The target is an HTH cro/C1-type domain-containing protein from Bifidobacterium, possibly a single domain of it, and the binder is an 82-residue minibinder. All structures and outcomes here are computed predictions, untested by experiment.

Target sequence: MIKQTKLDEQSIAIADAVKAEAARVGVSGKRLAQDIGRDRNYIYERFRYEKPFDTNDLSIIAKSLGISLESLFQSATFGQQIHRAFAPTQVRAA

Starting design: SLLEEMKMLFKEIKKNIKEGKSKKIPKFLYYNAKGIYYELEDDIDKSDLSESEKKATKKSLKDIYDKSGAKDPEILKIVNSN

Structure prediction before any mutation:
């Protein structure tokens, strides 16, 4: 799953949240790219955890999907908690 | 691979439903799997396959997606709740 040493858990969780929220309203990565003025490789690079979404991207994406940026971050936080709940070694390090 | 990741997410959905955990977990995983399905469709569309090959490959992808759990009534009941 994770192949990039530069992407932290939070960046991965944000990418998963964008993917899920877009899919929830029937928006593919291709359509999302069109809606925010990017080519689809830009979106799929982020979905594949190769590069992070920046904060400007997230603001535009949230508006495009009809959700608040806060709601998008809440979705990301929830997704991160899911990852920690799945493994026996999911002890949270400080 | 993206295809294997999609299948794994449906396995996790079924596990979480069996364990009786929050409905939010399978919903989140379901929409991530659906996002991967869209990405795989886009990969087929931008390939240099013929139109008939693209159609056949998309049908195969859809069959795999459906059989993995996308049309599972138990999963859909959870996903469509609330």

The binder rests on the target through its second helix. Binder Lys24, Ile25, Phe28 and Leu29 cover a largely nonpolar patch that includes target Phe78, Ile82 and Phe86. Binder Tyr31, Lys34 and Tyr38 surround target Ala23, while binder Glu39, Asp42, Asp43 and Lys46 face a basic region around target Arg40, Tyr44 and Arg48. Each candidate is made from, and compared with, the best design so far, called the template.

The first candidate combines L2E and N16I in the binder's first helix, where Leu2 grazes target Arg48 and Asn16 grazes target Phe86. Is predicted binding tighter or looser?

Prediction: Much looser. The binder no longer has a reliable modelled position on the target. Such faint original contacts do not explain the loss, and neither mutation can be singled out.

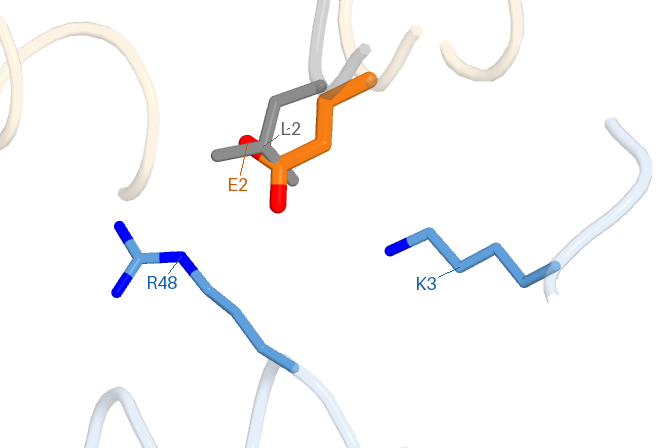
L2E near target Lys3 and Arg48, with the old side chain gray, the new one orange and target residues blue. Here and below, any dashes link polar atoms that lie close in one sampled model; a bond that most other predictions lack is treated as absent in the text.

Binder Lys15, in the first helix, has no lasting target contact, while Lys24 lies against target Phe78. What are K15W and K24F together likely to do to binding?

Prediction: Likely diminish it greatly, leaving the binding mode uncertain. Two exposed charges give way to bulky aromatic rings, which may disturb the binder's surface, but their separate effects are unknown.

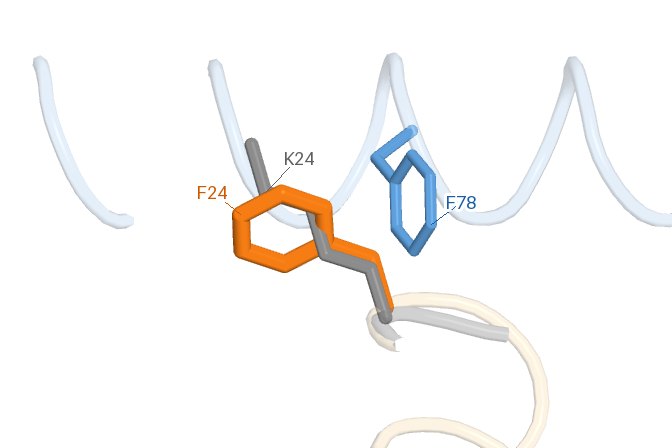
K24F overlaid on the template's pose, beside target Phe78.

Binder Lys46 touches target Arg40 and hydrogen-bonds to target Asn41. Could K46R cost the binder some of its predicted grip?

Prediction: No, the grip tightens, and this becomes the template. Arg46 keeps those contacts and reaches target Tyr44. Elsewhere, binder Asn32 gains a hydrogen bond to the backbone of target Asp16, and binder Glu39 a salt bridge to target Lys19. These additions may outweigh the repulsion from nearby target Arg40 and Arg48.

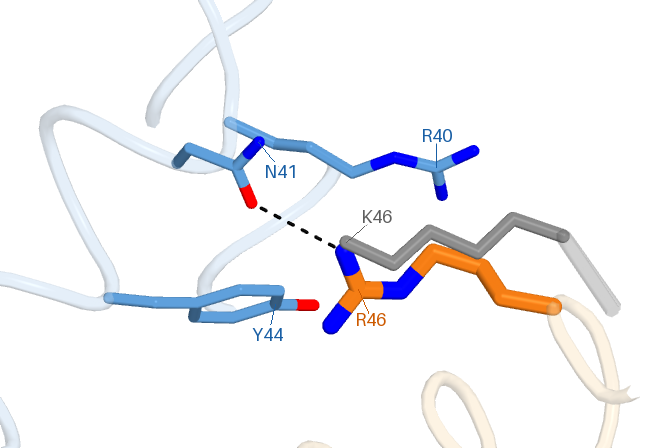
K46R with target Arg40, Asn41 and Tyr44.

Binder Glu39 now forms salt bridges with target Lys19 and Arg48 and leans on Tyr44. Would you judge E39W a gain or a loss for binding?

Prediction: Seemingly a large loss, with no dependable placement of the binder. Tryptophan cannot form those salt bridges, and in this template, with Arg46 close to the target's arginines, the negative charge may be hard to spare.

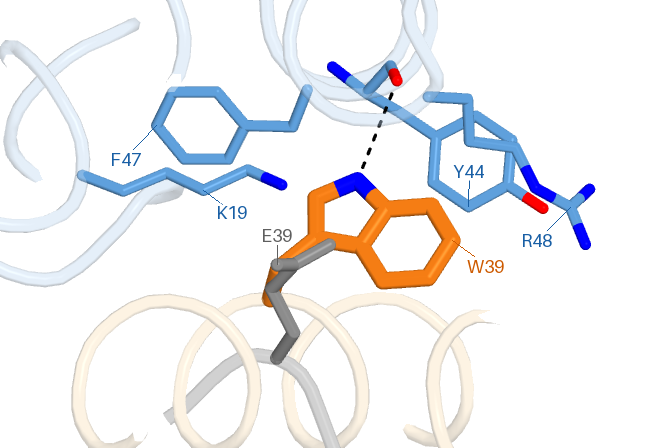
E39W among target Lys19, Tyr44, Phe47 and Arg48.

Binder Tyr31 lies across target Ala20, Ala23 and Arg24. What is the expected effect of Y31K on binding?

Prediction: Expected to diminish it sharply; the modelled complex becomes unreliable. Small alanines leave a flat surface that suits a ring. A flexible lysine probably covers it poorly and brings positive charge toward target Arg24.

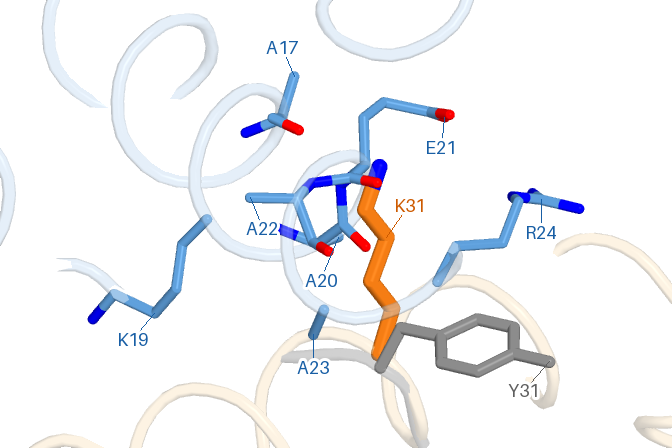
Y31K overlaid on the template's pose, near target Ala20, Ala23 and Arg24.

Binder Asp42 sits against target Lys30, forms a salt bridge with Arg40 and hydrogen-bonds to Tyr44. Tighter or looser in the model after D42N?

Prediction: Far looser, with no settled pose. Asparagine is nearly the same size but neutral, so the result suggests that this basic site needs the carboxylate, for its charge and as a hydrogen-bond acceptor.

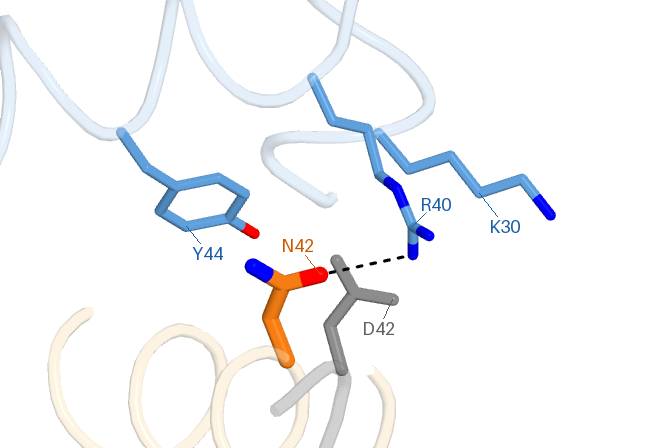
D42N with target Lys30, Arg40 and Tyr44.

Binder Glu5, in the first helix, brushes target Tyr49 and Val91, and Ile36, in the second, brushes target Lys19. What is pairing E5M with I36Q likely to do?

Prediction: Likely weaken binding severely, and the binder's position becomes unclear. The lost contacts are too slight to explain this. Polar glutamine might disrupt packing between the binder's own helices, but it is not tried alone.

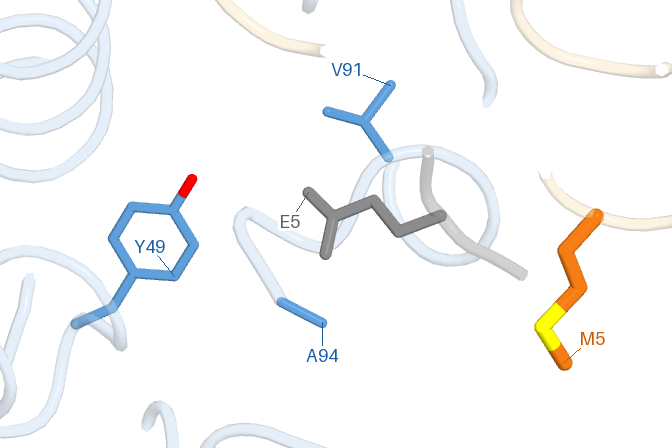
E5M overlaid on the template's pose, near target Tyr49, Val91 and Ala94.

Binder Lys24 rests on target Phe78, and Gly35 only just reaches target Lys19 and Ala23. Could K24R with G35A loosen the modelled grip?

Prediction: No, it tightens, and both mutations enter the template. Arg24 still meets Phe78, and Ala35 settles against Lys19, although binder Tyr38 loses target Ala23 and binder Glu39 loses its bridge to Lys19. Alanine's methyl group plausibly fills a gap and steadies the helix, though the credit cannot be divided.

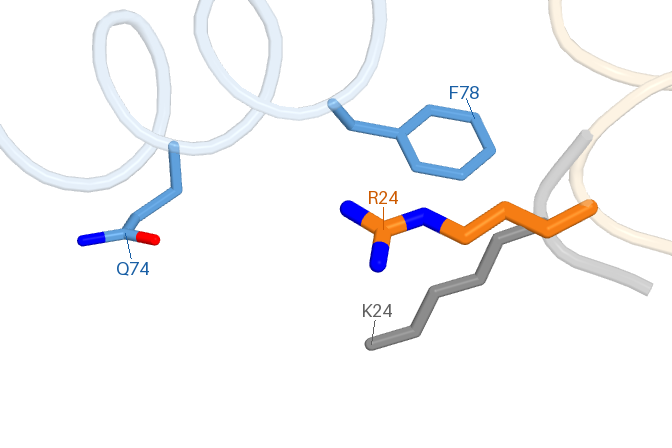
K24R beside target Gln74 and Phe78.

Binder Leu2 skims target Arg48, and Tyr31 covers target Ala20, Ala23 and Arg24. Is L2W with Y31F a gain or a loss for binding?

Prediction: Seemingly a loss, so the template stands. Trp2 presses against target Arg48 and Tyr49, and Phe31 keeps the tyrosine's partners. The contacts do not explain the decline; either the added bulk or the missing hydroxyl could be responsible.

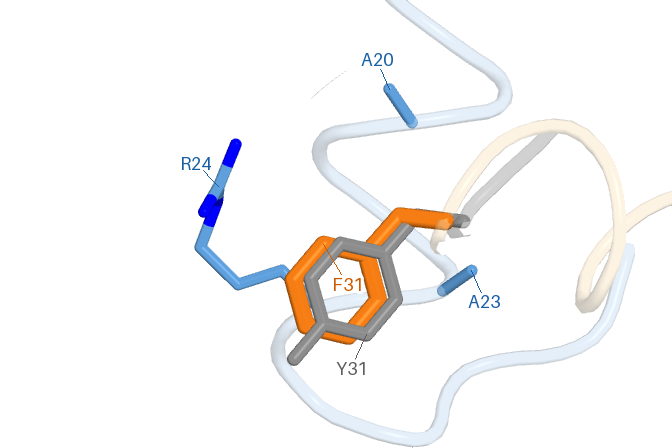
Y31F over target Ala20, Ala23 and Arg24.

Binder Arg24 touches target Phe78, while Asn32 lies against target Asp16 and hydrogen-bonds to its backbone. What effect is expected from R24K with N32L?

Prediction: Expected to enhance binding, and both are carried forward. The restored Lys24 stays on Phe78. Leu32 gives up the hydrogen bond but contacts both Asp16 and Lys19 of the target, while binder Asn16 and Ile25 lose touch with target Phe86. Leucine may help by covering the lysine's hydrocarbon stem and favoring a helix, though its effect is not isolated.

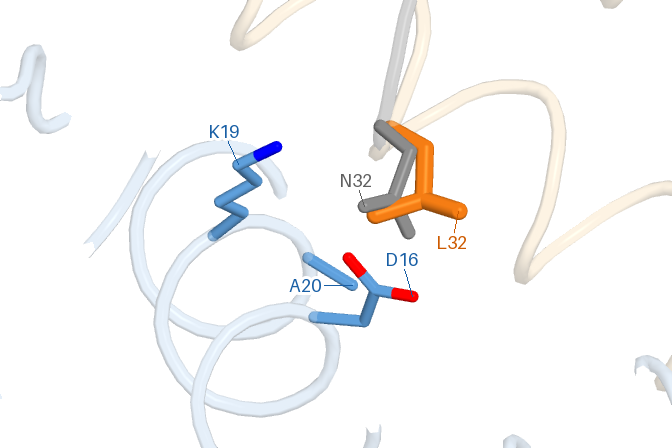
N32L with target Asp16, Lys19 and Ala20.

Binder Tyr38 lies along the target loop of Gly26, Val27 and Ser28. Is predicted binding tighter or looser after Y38F?

Prediction: Neither, really, and the template keeps its tyrosine. Phe38 covers the same loop, suggesting that the ring makes the contact and the hydroxyl adds little.

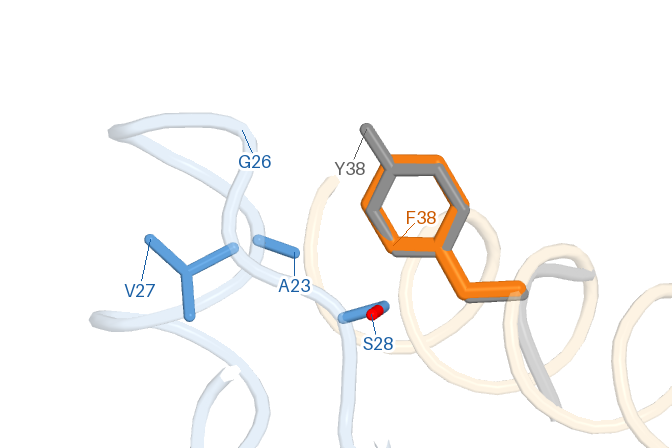
Y38F with target Ala23, Gly26, Val27 and Ser28.

Binder Ile25 nestles against target Phe78 and Ile82. What is I25T likely to do to binding?

Prediction: Likely little or nothing, so it is not adopted. The smaller, more polar threonine keeps Ile82 and loses Phe78. That contact may be dispensable because binder Lys24 and Phe28 also cover Phe78.

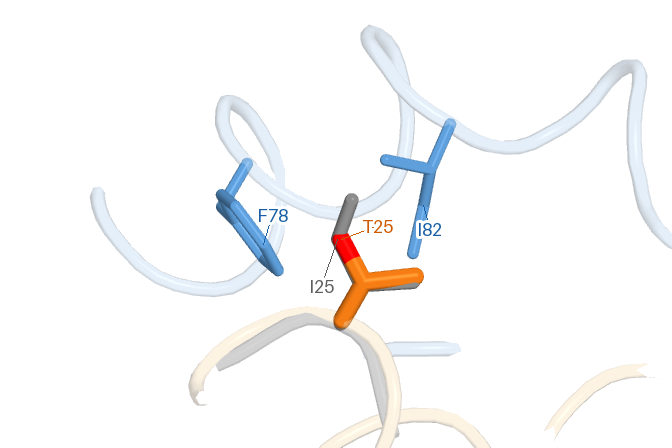
I25T beside target Phe78 and Ile82.

Binder Glu12, in the first helix, makes glancing contact with target Phe86, and Lys34 rests on target Ala23. Could E12P with K34S cost some predicted grip?

Prediction: Yes, a great deal, and the binder shifts. Pro12 has no steady contact, and Ser34 scarcely reaches Ala23. Binder Glu39 trades its bridge to target Arg48 for one to Lys19, binder Tyr38 leaves target Val27, and binder Asp42 leaves target Lys30. Proline may kink the helix, or serine may be too short; both could contribute.

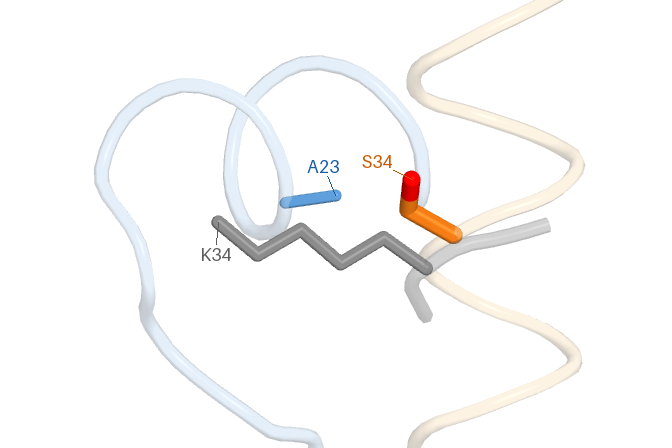
K34S beside target Ala23.

Binder Asn16 now has no consistent contact with the target. Would you call N16H a gain or a loss for binding?

Prediction: Seemingly a wash, and the template is unchanged. His16 also stays clear of the target, so there is probably little for this swap to alter.

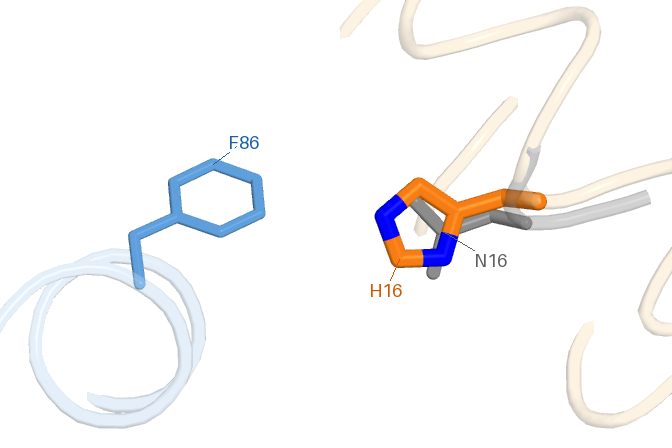
N16H near target Phe86.

Binder Lys34 leans on target Ala23. What is the expected effect of K34M on binding?

Prediction: Expected to have essentially none, and lysine stays. Met34 keeps the Ala23 contact, though binder Tyr38 slips off target Gly26. A long side chain seems sufficient here, with or without a charge.

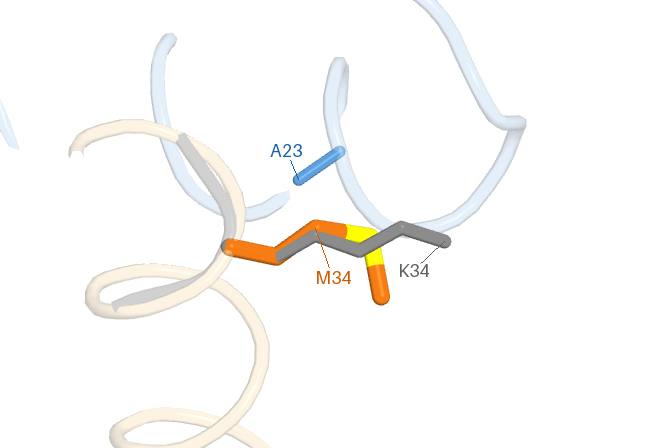
K34M beside target Ala23.

Binder Glu39 touches target Tyr44 and forms a salt bridge with Arg48. Binder Arg46 touches target Tyr44, hydrogen-bonds to Asn41 and lies against the like-charged Arg40. Tighter or looser in the model after E39W with R46A?

Prediction: Tighter, and this becomes the template. Trp39 lies against target Tyr44, Phe47 and Arg48, while Ala46 only grazes Arg40. Binder Asp43 takes over the salt bridge to Arg40 from Asp42, which leaves that residue and gains a hydrogen bond to the backbone of target Lys30.

E39W alone was predicted to be very damaging, so its surroundings matter. Removing Arg46 may relieve repulsion and make the glutamate's charge unnecessary. However, the template has also acquired Leu32 and Ala35 since then, so R46A may not be the whole explanation.

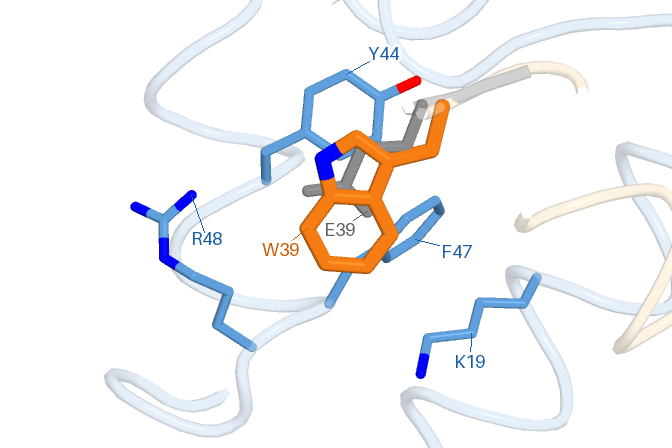
E39W among target Lys19, Tyr44, Phe47 and Arg48.

Binder Trp39 spans target Tyr44, Phe47 and Arg48. What is W39I likely to do to binding?

Prediction: Likely diminish it greatly, so tryptophan stays. Ile39 keeps Tyr44 and Phe47 but loses Arg48. New contacts from binder Glu12 and Leu29 to target Phe86, and a salt bridge from binder Asp43 to Arg48, do not compensate. Hydrophobicity alone seems insufficient: the broad indole ring probably matters because it can also lie against the arginine.

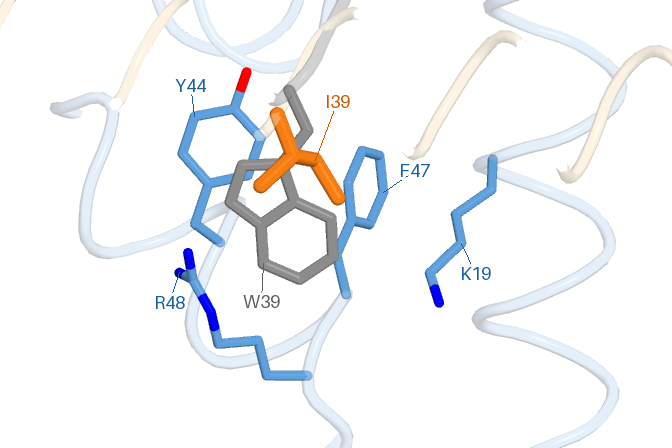
W39I among target Lys19, Tyr44, Phe47 and Arg48.

The best design overall is the candidate that paired E39W with R46A. It differs from the start by N32L, G35A, E39W and K46A, and is predicted to bind far better, with a confidently modelled interface.

Final design: SLLEEMKMLFKEIKKNIKEGKSKKIPKFLYYLAKAIYYWLEDDIDASDLSESEKKATKKSLKDIYDKSGAKDPEILKIVNSN

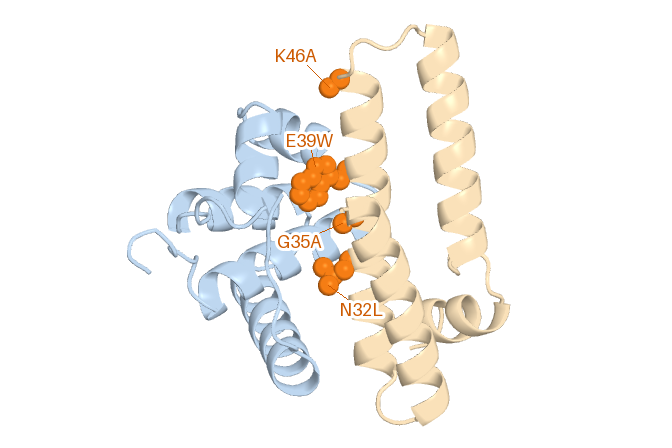
The final complex, with the target pale blue, the binder pale orange and side chains that differ from the start as orange spheres.

For this target, the predictions favor a binder helix bearing a row of aromatic rings. Binder Phe28, never varied, sits among target Asp16, Ala20, Phe78, Gly79 and Ile82. Tyr31 covers target Ala20, Ala23 and Arg24, and tyrosine or phenylalanine at 38 covers the Gly26 to Ser28 loop. Leu32 and Ala35, each introduced alongside another mutation, add nonpolar contact with target Lys19.

At the target's basic region, the predictions favor Trp39 against Tyr44, Phe47 and Arg48 when accompanied by a small, neutral residue at binder position 46. Acidic side chains belong beside it: binder Asp42 hydrogen-bonds to target Ser28, Tyr44 and the Lys30 backbone, and binder Asp43 pairs with target Arg40. There is some latitude at binder positions 16, 25 and 34, which accept histidine, threonine and methionine respectively.

The predictions argue against lysine at 31, neutralizing Asp42, isoleucine in place of Trp39, and introducing Trp39 alone while Arg46 remains. Every paired change involving the first helix also lowers predicted binding, so even residues with little target contact call for care.